# Minibinder mutations against an Actinomycetes nucleotidyltransferase

The target was a nucleotidyltransferase from Actinomycetes.

Target sequence: MPESQIRRVPHDLSSTNPELVVRAAAPTLIQLAEERGFTRLAVFSSVARHQARIDSDVDLLVEAPPGTGIRELLALQELFSTVMGRPVDLVTYGGLKPCLDDVRGEAVLL

Starting binder sequence: SMREKAEELFKEKEKELKEFLEKNPDESLERLAKNMMDSILFLMNTIEDGEEAYKVVKSYFEHMFKNLEKIVEEKKAQ

Computed backbone of the complex, before any changes:
Amino acid sequence: MPESQIRRVPHDLSSTNPELVVRAAAPTLIQLAEERGFTRLAVFSSVARHQARIDSDVDLLVEAPPGTGIRELLALQELFSTVMGRPVDLVTYGGLKPCLDDVRGEAVLL
Amino acid sequence: SMREKAEELFKEKEKELKEFLEKNPDESLERLAKNMMDSILFLMNTIEDGEEAYKVVKSYFEHMFKNLEKIVEEKKAQ
């Protein structure tokens, strides 16, 4: 059984459509990102394809500023997960492999 | 009704937020709080089921204060 939903993130919003929660939270997520130098925040995968289930994680893409380490990315991911009330997988555009170019094409900027 | 309870909770939390921001004056914190309040208002008005709307409003406010408190603590550590 995956343990990600039990750890630090409260799952109080996990019974609400994740696409709706992303739409509601977009300005908040954008501000959190931009204040830390991140840009081009987008949703991808199941939420972007309108295929998210009630229990789906939320997959987000972001452009990291130069010199960003994994610690800064994980800190932002944690803030996002708290805002969303469910696990968020935060990936950078630079972290995408070339074989995942369809992820770039499906991403929807917030 | 549960929707009326959600609206009452919203007003109560608006007051709590105002007090929090007065104790922690910060322009970015005020803007973040405004964005989060707009998010809660959107969810409250979009969710058709009143019981679900109440639960979401309550939960989102708890998340909001957790985020704001965490950001205040981060700023103190800088």

All structures, and all judgments of whether a mutation helped, hurt or preserved binding, were computed rather than measured.

## Helix 2 near target T28 and Q31

M36L, in binder helix 2, reduced predicted binding relative to the starting design, which served as the reference. Leucine lay against target T28 as methionine had, and binder Y60 gained a hydrogen bond to the backbone of target V83, so the contacts did not explain the decline.

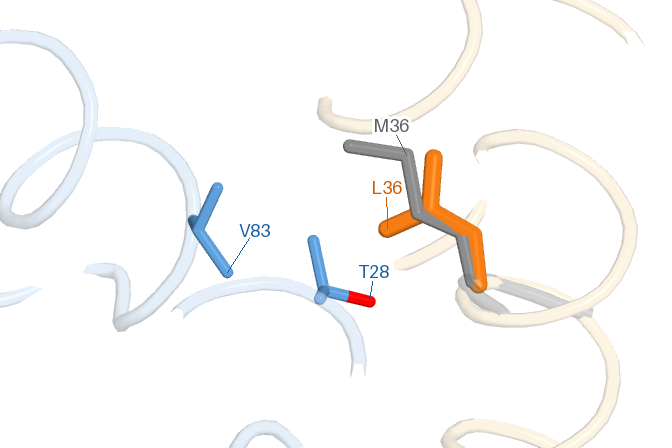
Binder M36L beside target T28 and V83, with the old side chain in gray, the new one in orange and target residues in blue. The close-ups each come from a single predicted structure, whose polar contacts are dashed; only those that persist from model to model count as bonds in the text.

With L32P/E62D, the modelled interaction got much weaker. Binder L32 had touched target Q31 and L32 and hydrogen-bonded to Q31 through its backbone, while E62 in helix 3 had sat near the like-charged target D12. The mutant could not be placed reliably. Proline may have distorted helix 2, although neither mutation was tested alone.

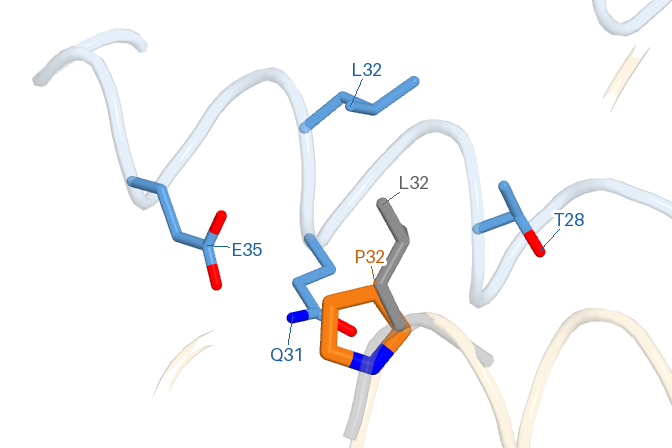
Binder L32P, overlaid on the reference pose, with target T28, Q31, L32 and E35.

## Helix 3 near target L13 and T82, and helix 2 near target R23

H63L/K70L improved predicted binding, and this helix 3 mutant became the reference. Binder L63 gave up histidine's hydrogen bond to the backbone of target T82, but still touched P10, L13 and T82 and added D12 and G85. Binder L70 met target L79, as lysine had. Binder Y60 and N67 gained hydrogen bonds to the target backbone, while S59 lost its bond to target D12. Leucine probably suited these largely nonpolar patches, though the gain belonged to the pair.

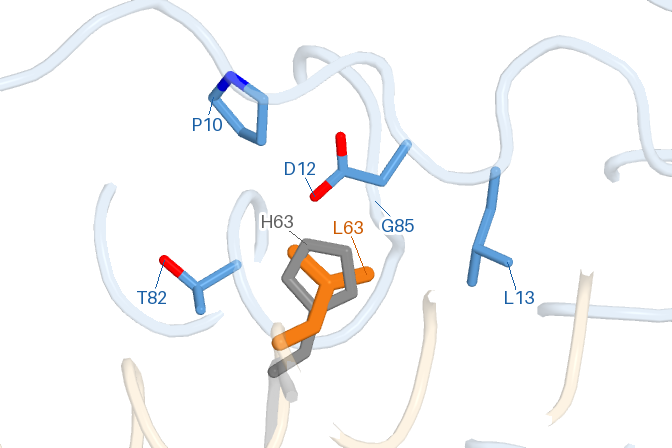
Binder H63L among target P10, D12, L13, T82 and G85.

F42E in helix 2 left computed binding about the same and was not kept. Phenylalanine had rested on target L20 and A24; glutamate kept the A24 contact and formed a salt bridge with target R23. The charge pair may have offset the lost hydrophobic contact.

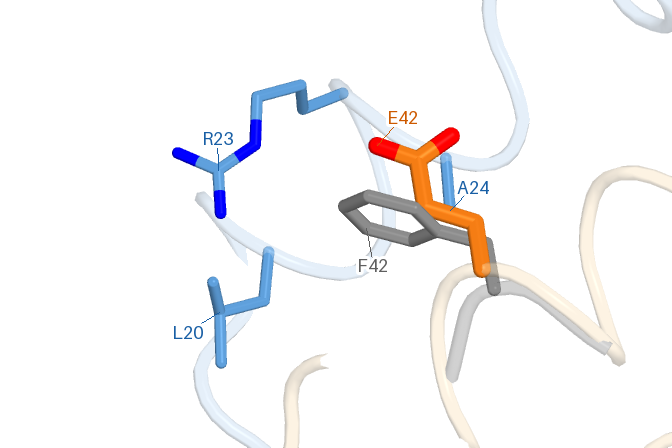
Binder F42E with target L20, R23 and A24.

F42M was also expected to have little effect on affinity, so phenylalanine stayed. Methionine leaned on target R23 and A24 in place of L20 and A24. The position appeared tolerant of quite different side chains.

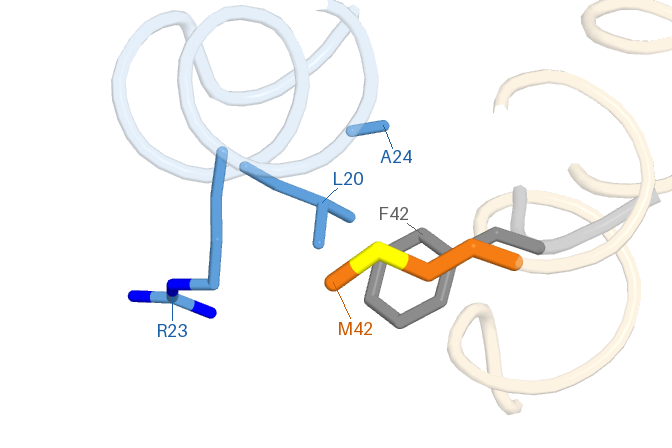
Binder F42M beside target L20, R23 and A24.

L63Q was predicted to destabilize the complex severely. Leucine had nestled among target P10, D12, L13, T82 and G85, whereas the glutamine mutant had no dependable bound arrangement. Burying a flexible, polar amide between these target segments was probably costly.

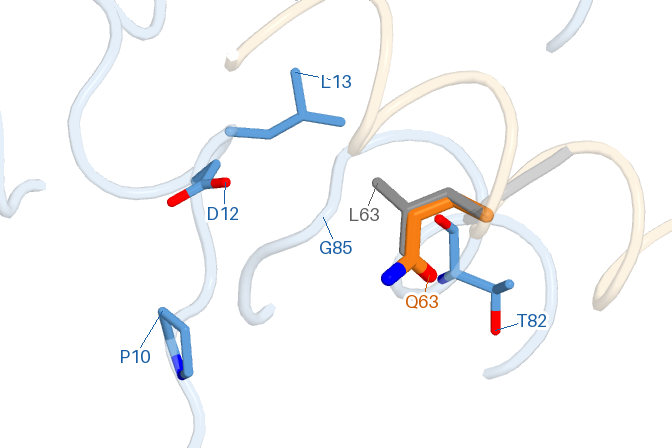
Binder L63Q with target P10, D12, L13, T82 and G85.

Computed binding went down sharply with Y60Q, a turn away on helix 3. Tyrosine had covered target L13 and hydrogen-bonded to the backbone of target V83. The mutant's placement was uncertain, but glutamine may have been too short to fill this space and reach that backbone.

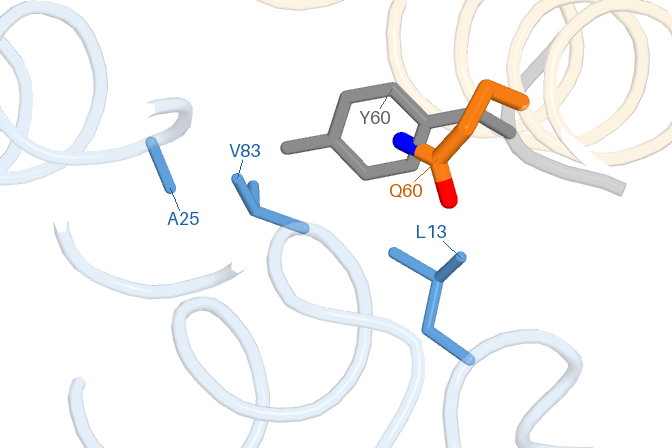
Binder Y60Q near target L13, A25 and V83.

## The edges of the interface

S28Y in helix 2 greatly reduced predicted binding. Serine had hydrogen-bonded to target E35 and, through its backbone, to target Q31. No convincing complex emerged with tyrosine, perhaps because the ring was too bulky for so close an approach to the target helix.

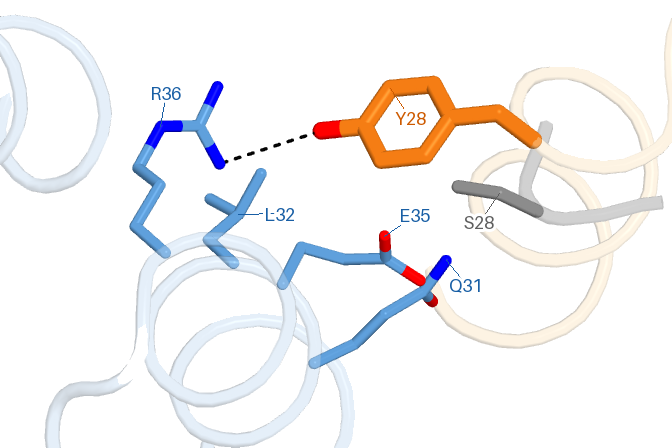
Binder S28Y beside target Q31, L32, E35 and R36.

The modelled interaction became far weaker with E52L in helix 3. Glutamate had only grazed target S15 and T16, and the mutant could not be positioned with any certainty. Such slight contacts did not account for so large a loss.

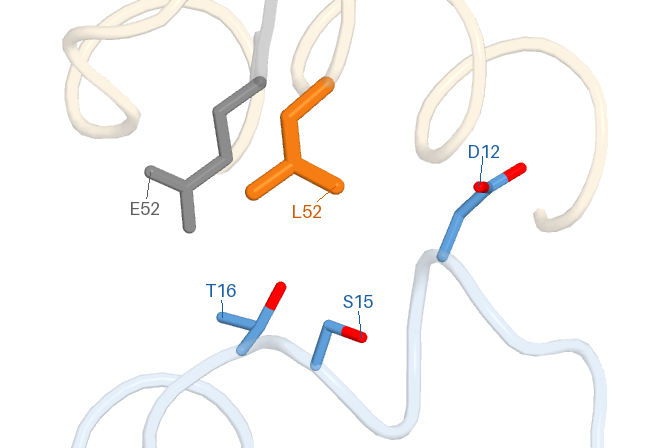
Binder E52L near target D12, S15 and T16.

E74D, at the other end of helix 3, was expected to reduce affinity. Glutamate had formed a salt bridge with target R36, but aspartate made no lasting contact, and binder L63 and L70 lost touch with target G85 and L79, respectively. Since the charge was preserved, the shorter reach was the likely cause.

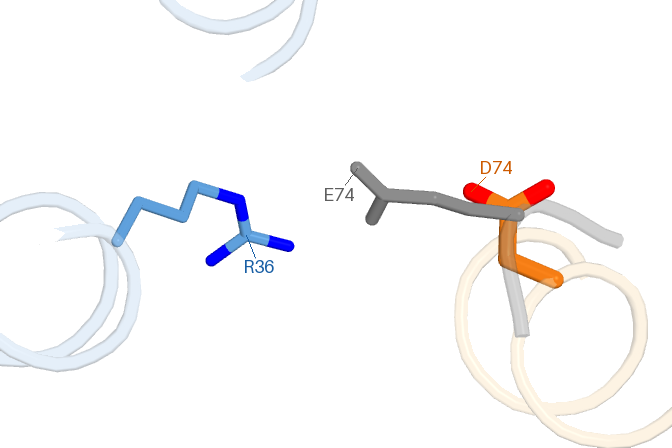
Binder E74D with target R36.

## The central face, along the target helices

R31A/L43E, both in helix 2, sent computed binding steeply down. Binder R31 had lain against target Q31, and L43 against target L20 and A24; the mutant gave no trustworthy bound structure. A carboxylate facing that nonpolar patch was a plausible cause, though the loss of arginine could have contributed.

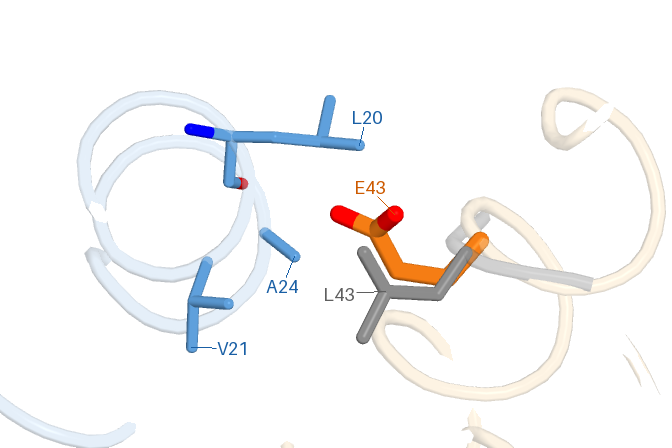
Binder L43E, superimposed on the reference pose, with target L20, V21 and A24.

Predicted binding was much reduced by L32M/L43I. Methionine reproduced leucine's contacts with target T28, Q31 and L32, while isoleucine kept target A24 but lost L20. Contacts shifted elsewhere too, including loss of the hydrogen bond from binder Y60 to target V83. Together, these changes in side-chain shape may have altered how the binder sat.

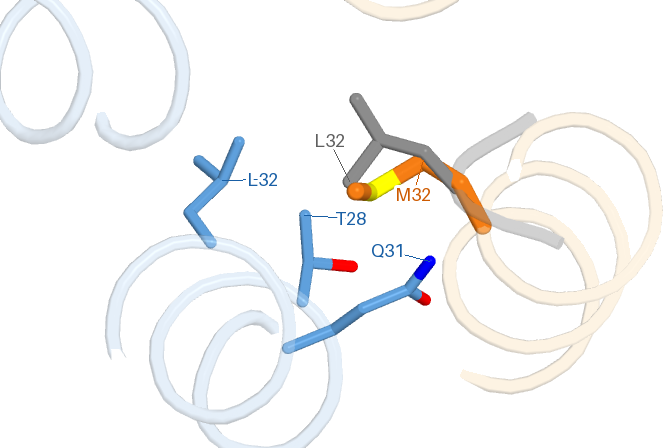
Binder L32M against target T28, Q31 and L32.

S39A in helix 2 was predicted to stabilize the complex and was carried into the reference. Serine had touched target A24 and hydrogen-bonded to its backbone; alanine kept only the packing. Its nonpolar character and stronger preference for helices probably outweighed the missing bond.

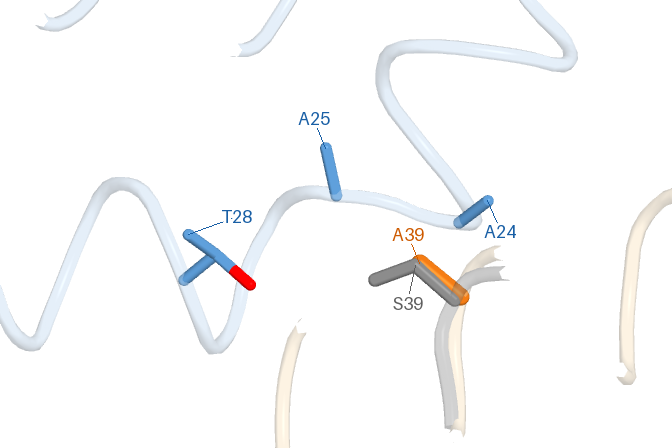
Binder S39A with target A24, A25 and T28.

With L41I/N67T, the modelled interaction got stronger, and both mutations joined the reference. Binder position 41 in helix 2 made no persistent target contact before or after. In helix 3, N67 had touched target T82 and hydrogen-bonded to the backbone of L79, whereas T67 rested on target V83. Binder M36 also reached V83, and F42 reached target R23. Threonine's methyl group may have suited the valine, but an indirect effect of L41I could not be excluded.

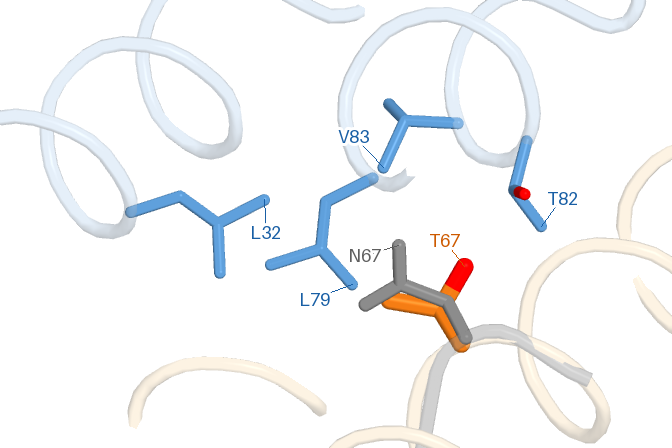
Binder N67T among target L32, L79, T82 and V83.

A39R/L70I was expected to reduce affinity greatly. Binder R39 still touched target A24, and I70 still met target L79 and T82, but binder M36, F42 and T46 lost their contacts with target V83, R23 and L20, respectively. Those losses all lay along helix 2, suggesting that the large, charged arginine displaced it, although the two mutations were not separated.

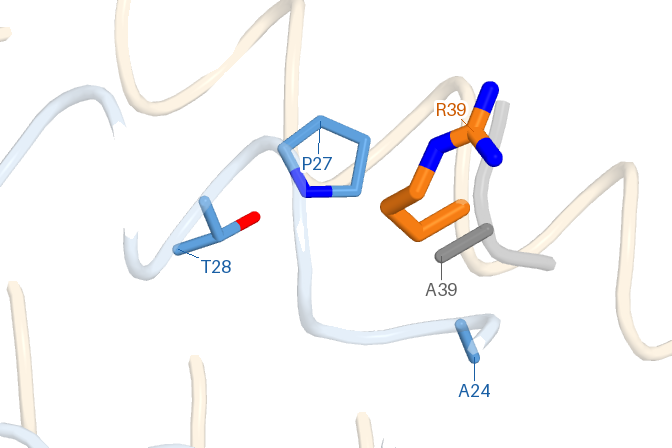
Binder A39R beside target A24, P27 and T28.

Predicted binding was essentially unchanged by Y60R, and the reference kept tyrosine. Arginine traded contact with target L13 for V21 and hydrogen-bonded to the backbone of target M84 as well as V83. Binder V56 and S59 meanwhile came away from target L13 and D12. Unlike glutamine, arginine was apparently long enough to stand in for tyrosine.

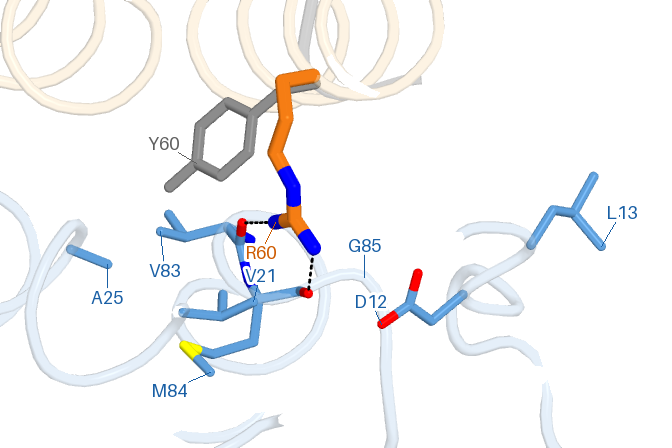
Binder Y60R with target L13, V21, V83, M84 and their neighbors.

Computed binding held roughly steady with R31N/A39M, which was not adopted. Asparagine lost arginine's salt bridge with target E35 but hydrogen-bonded to target Q31. Methionine extended beyond target A24 to A25 and V83. Binder position 39 thus seemed able to hold a larger nonpolar side chain, though opposing effects of the two mutations may have cancelled.

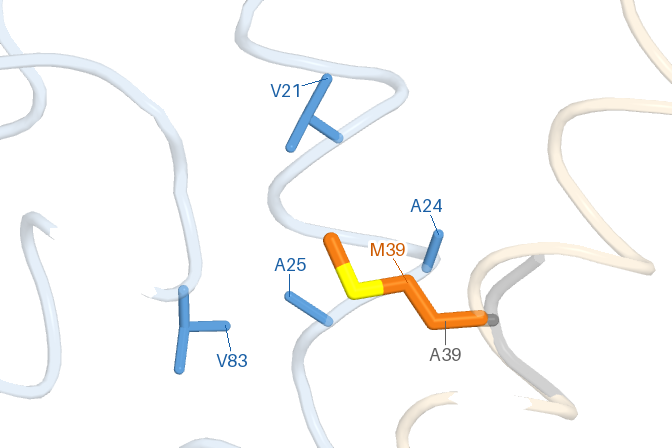
Binder A39M among target V21, A24, A25 and V83.

M36D/L43G was predicted to destabilize the complex strongly. Aspartate replaced methionine's packing against target T28 and V83 with a hydrogen bond to T28. Glycine lost leucine's contacts with target L20 and A24, and binder T46 also parted from L20. Both mutations removed hydrophobic surface and introduced poor helix formers, so either could have been responsible.

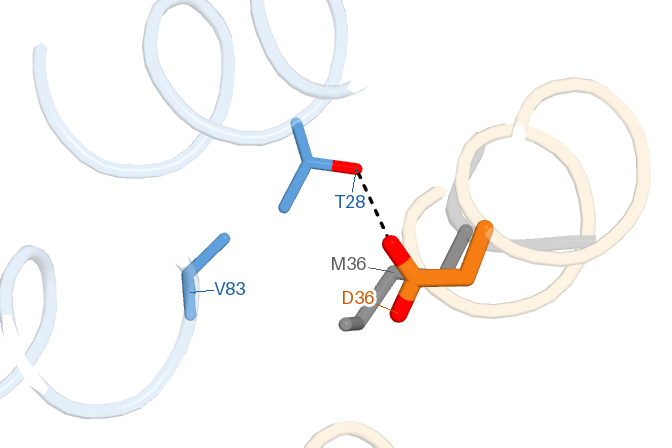
Binder M36D with target T28 and V83.

S28N/L43I left the modelled interaction about as strong as before, and the reference stood. Asparagine kept the backbone hydrogen bond to target Q31 and touched target E35 without serine's hydrogen bond. Isoleucine again met target A24 but not L20. Its tolerance here suggested that the large loss with L32M/L43I involved methionine, the pairing or the earlier background.

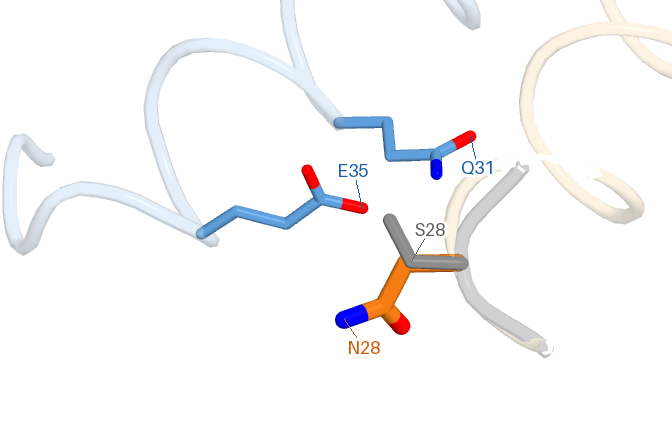
Binder S28N beside target Q31 and E35.

## The whole interface

The best design carried S39A/L41I/H63L/N67T/K70L. Its predicted binding was greatly improved over the start, and its interface was modelled with confidence.

Final binder sequence: SMREKAEELFKEKEKELKEFLEKNPDESLERLAKNMMDAIIFLMNTIEDGEEAYKVVKSYFELMFKTLELIVEEKKAQ

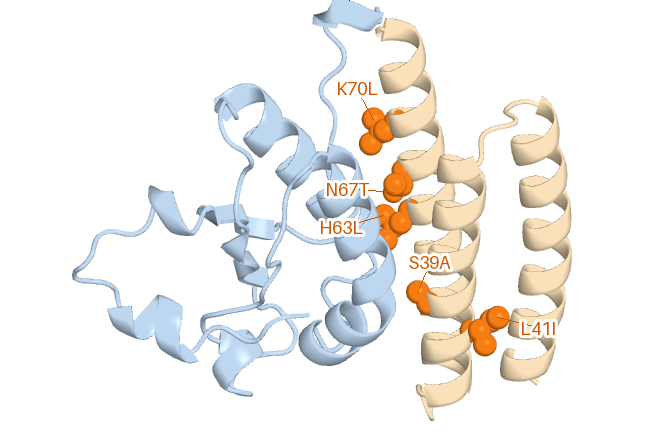
The final complex, with the target in pale blue, the binder in pale orange and side chains that differ from the start as orange spheres.

On binder helix 2, the predictions favored a nonpolar stripe of L32, M36, A39 and L43 along the target helix running from L20 to L32. Alanine did better than serine at binder position 39, and methionine was tolerated there in a double mutant. Position 42 accepted phenylalanine, methionine or glutamate. Toward the edge, a small polar residue at 28, together with R31 and N35, met target Q31 and E35.

On helix 3, they favored a long side chain able to donate hydrogen bonds at position 60, either tyrosine or arginine, and leucine at 63 against target P10 and L13. Binder T67 and L70, each introduced with another mutation, covered target L79, T82 and V83. Position 74 needed the reach of glutamate to pair with target R36.

The predictions argued against glutamine at binder positions 60 or 63, tyrosine at 28, aspartate at 74 and, for unclear reasons, leucine at 36 or 52. On the evidence of double mutants only, they also disfavored proline, glycine or charged residues within the nonpolar stripe of helix 2.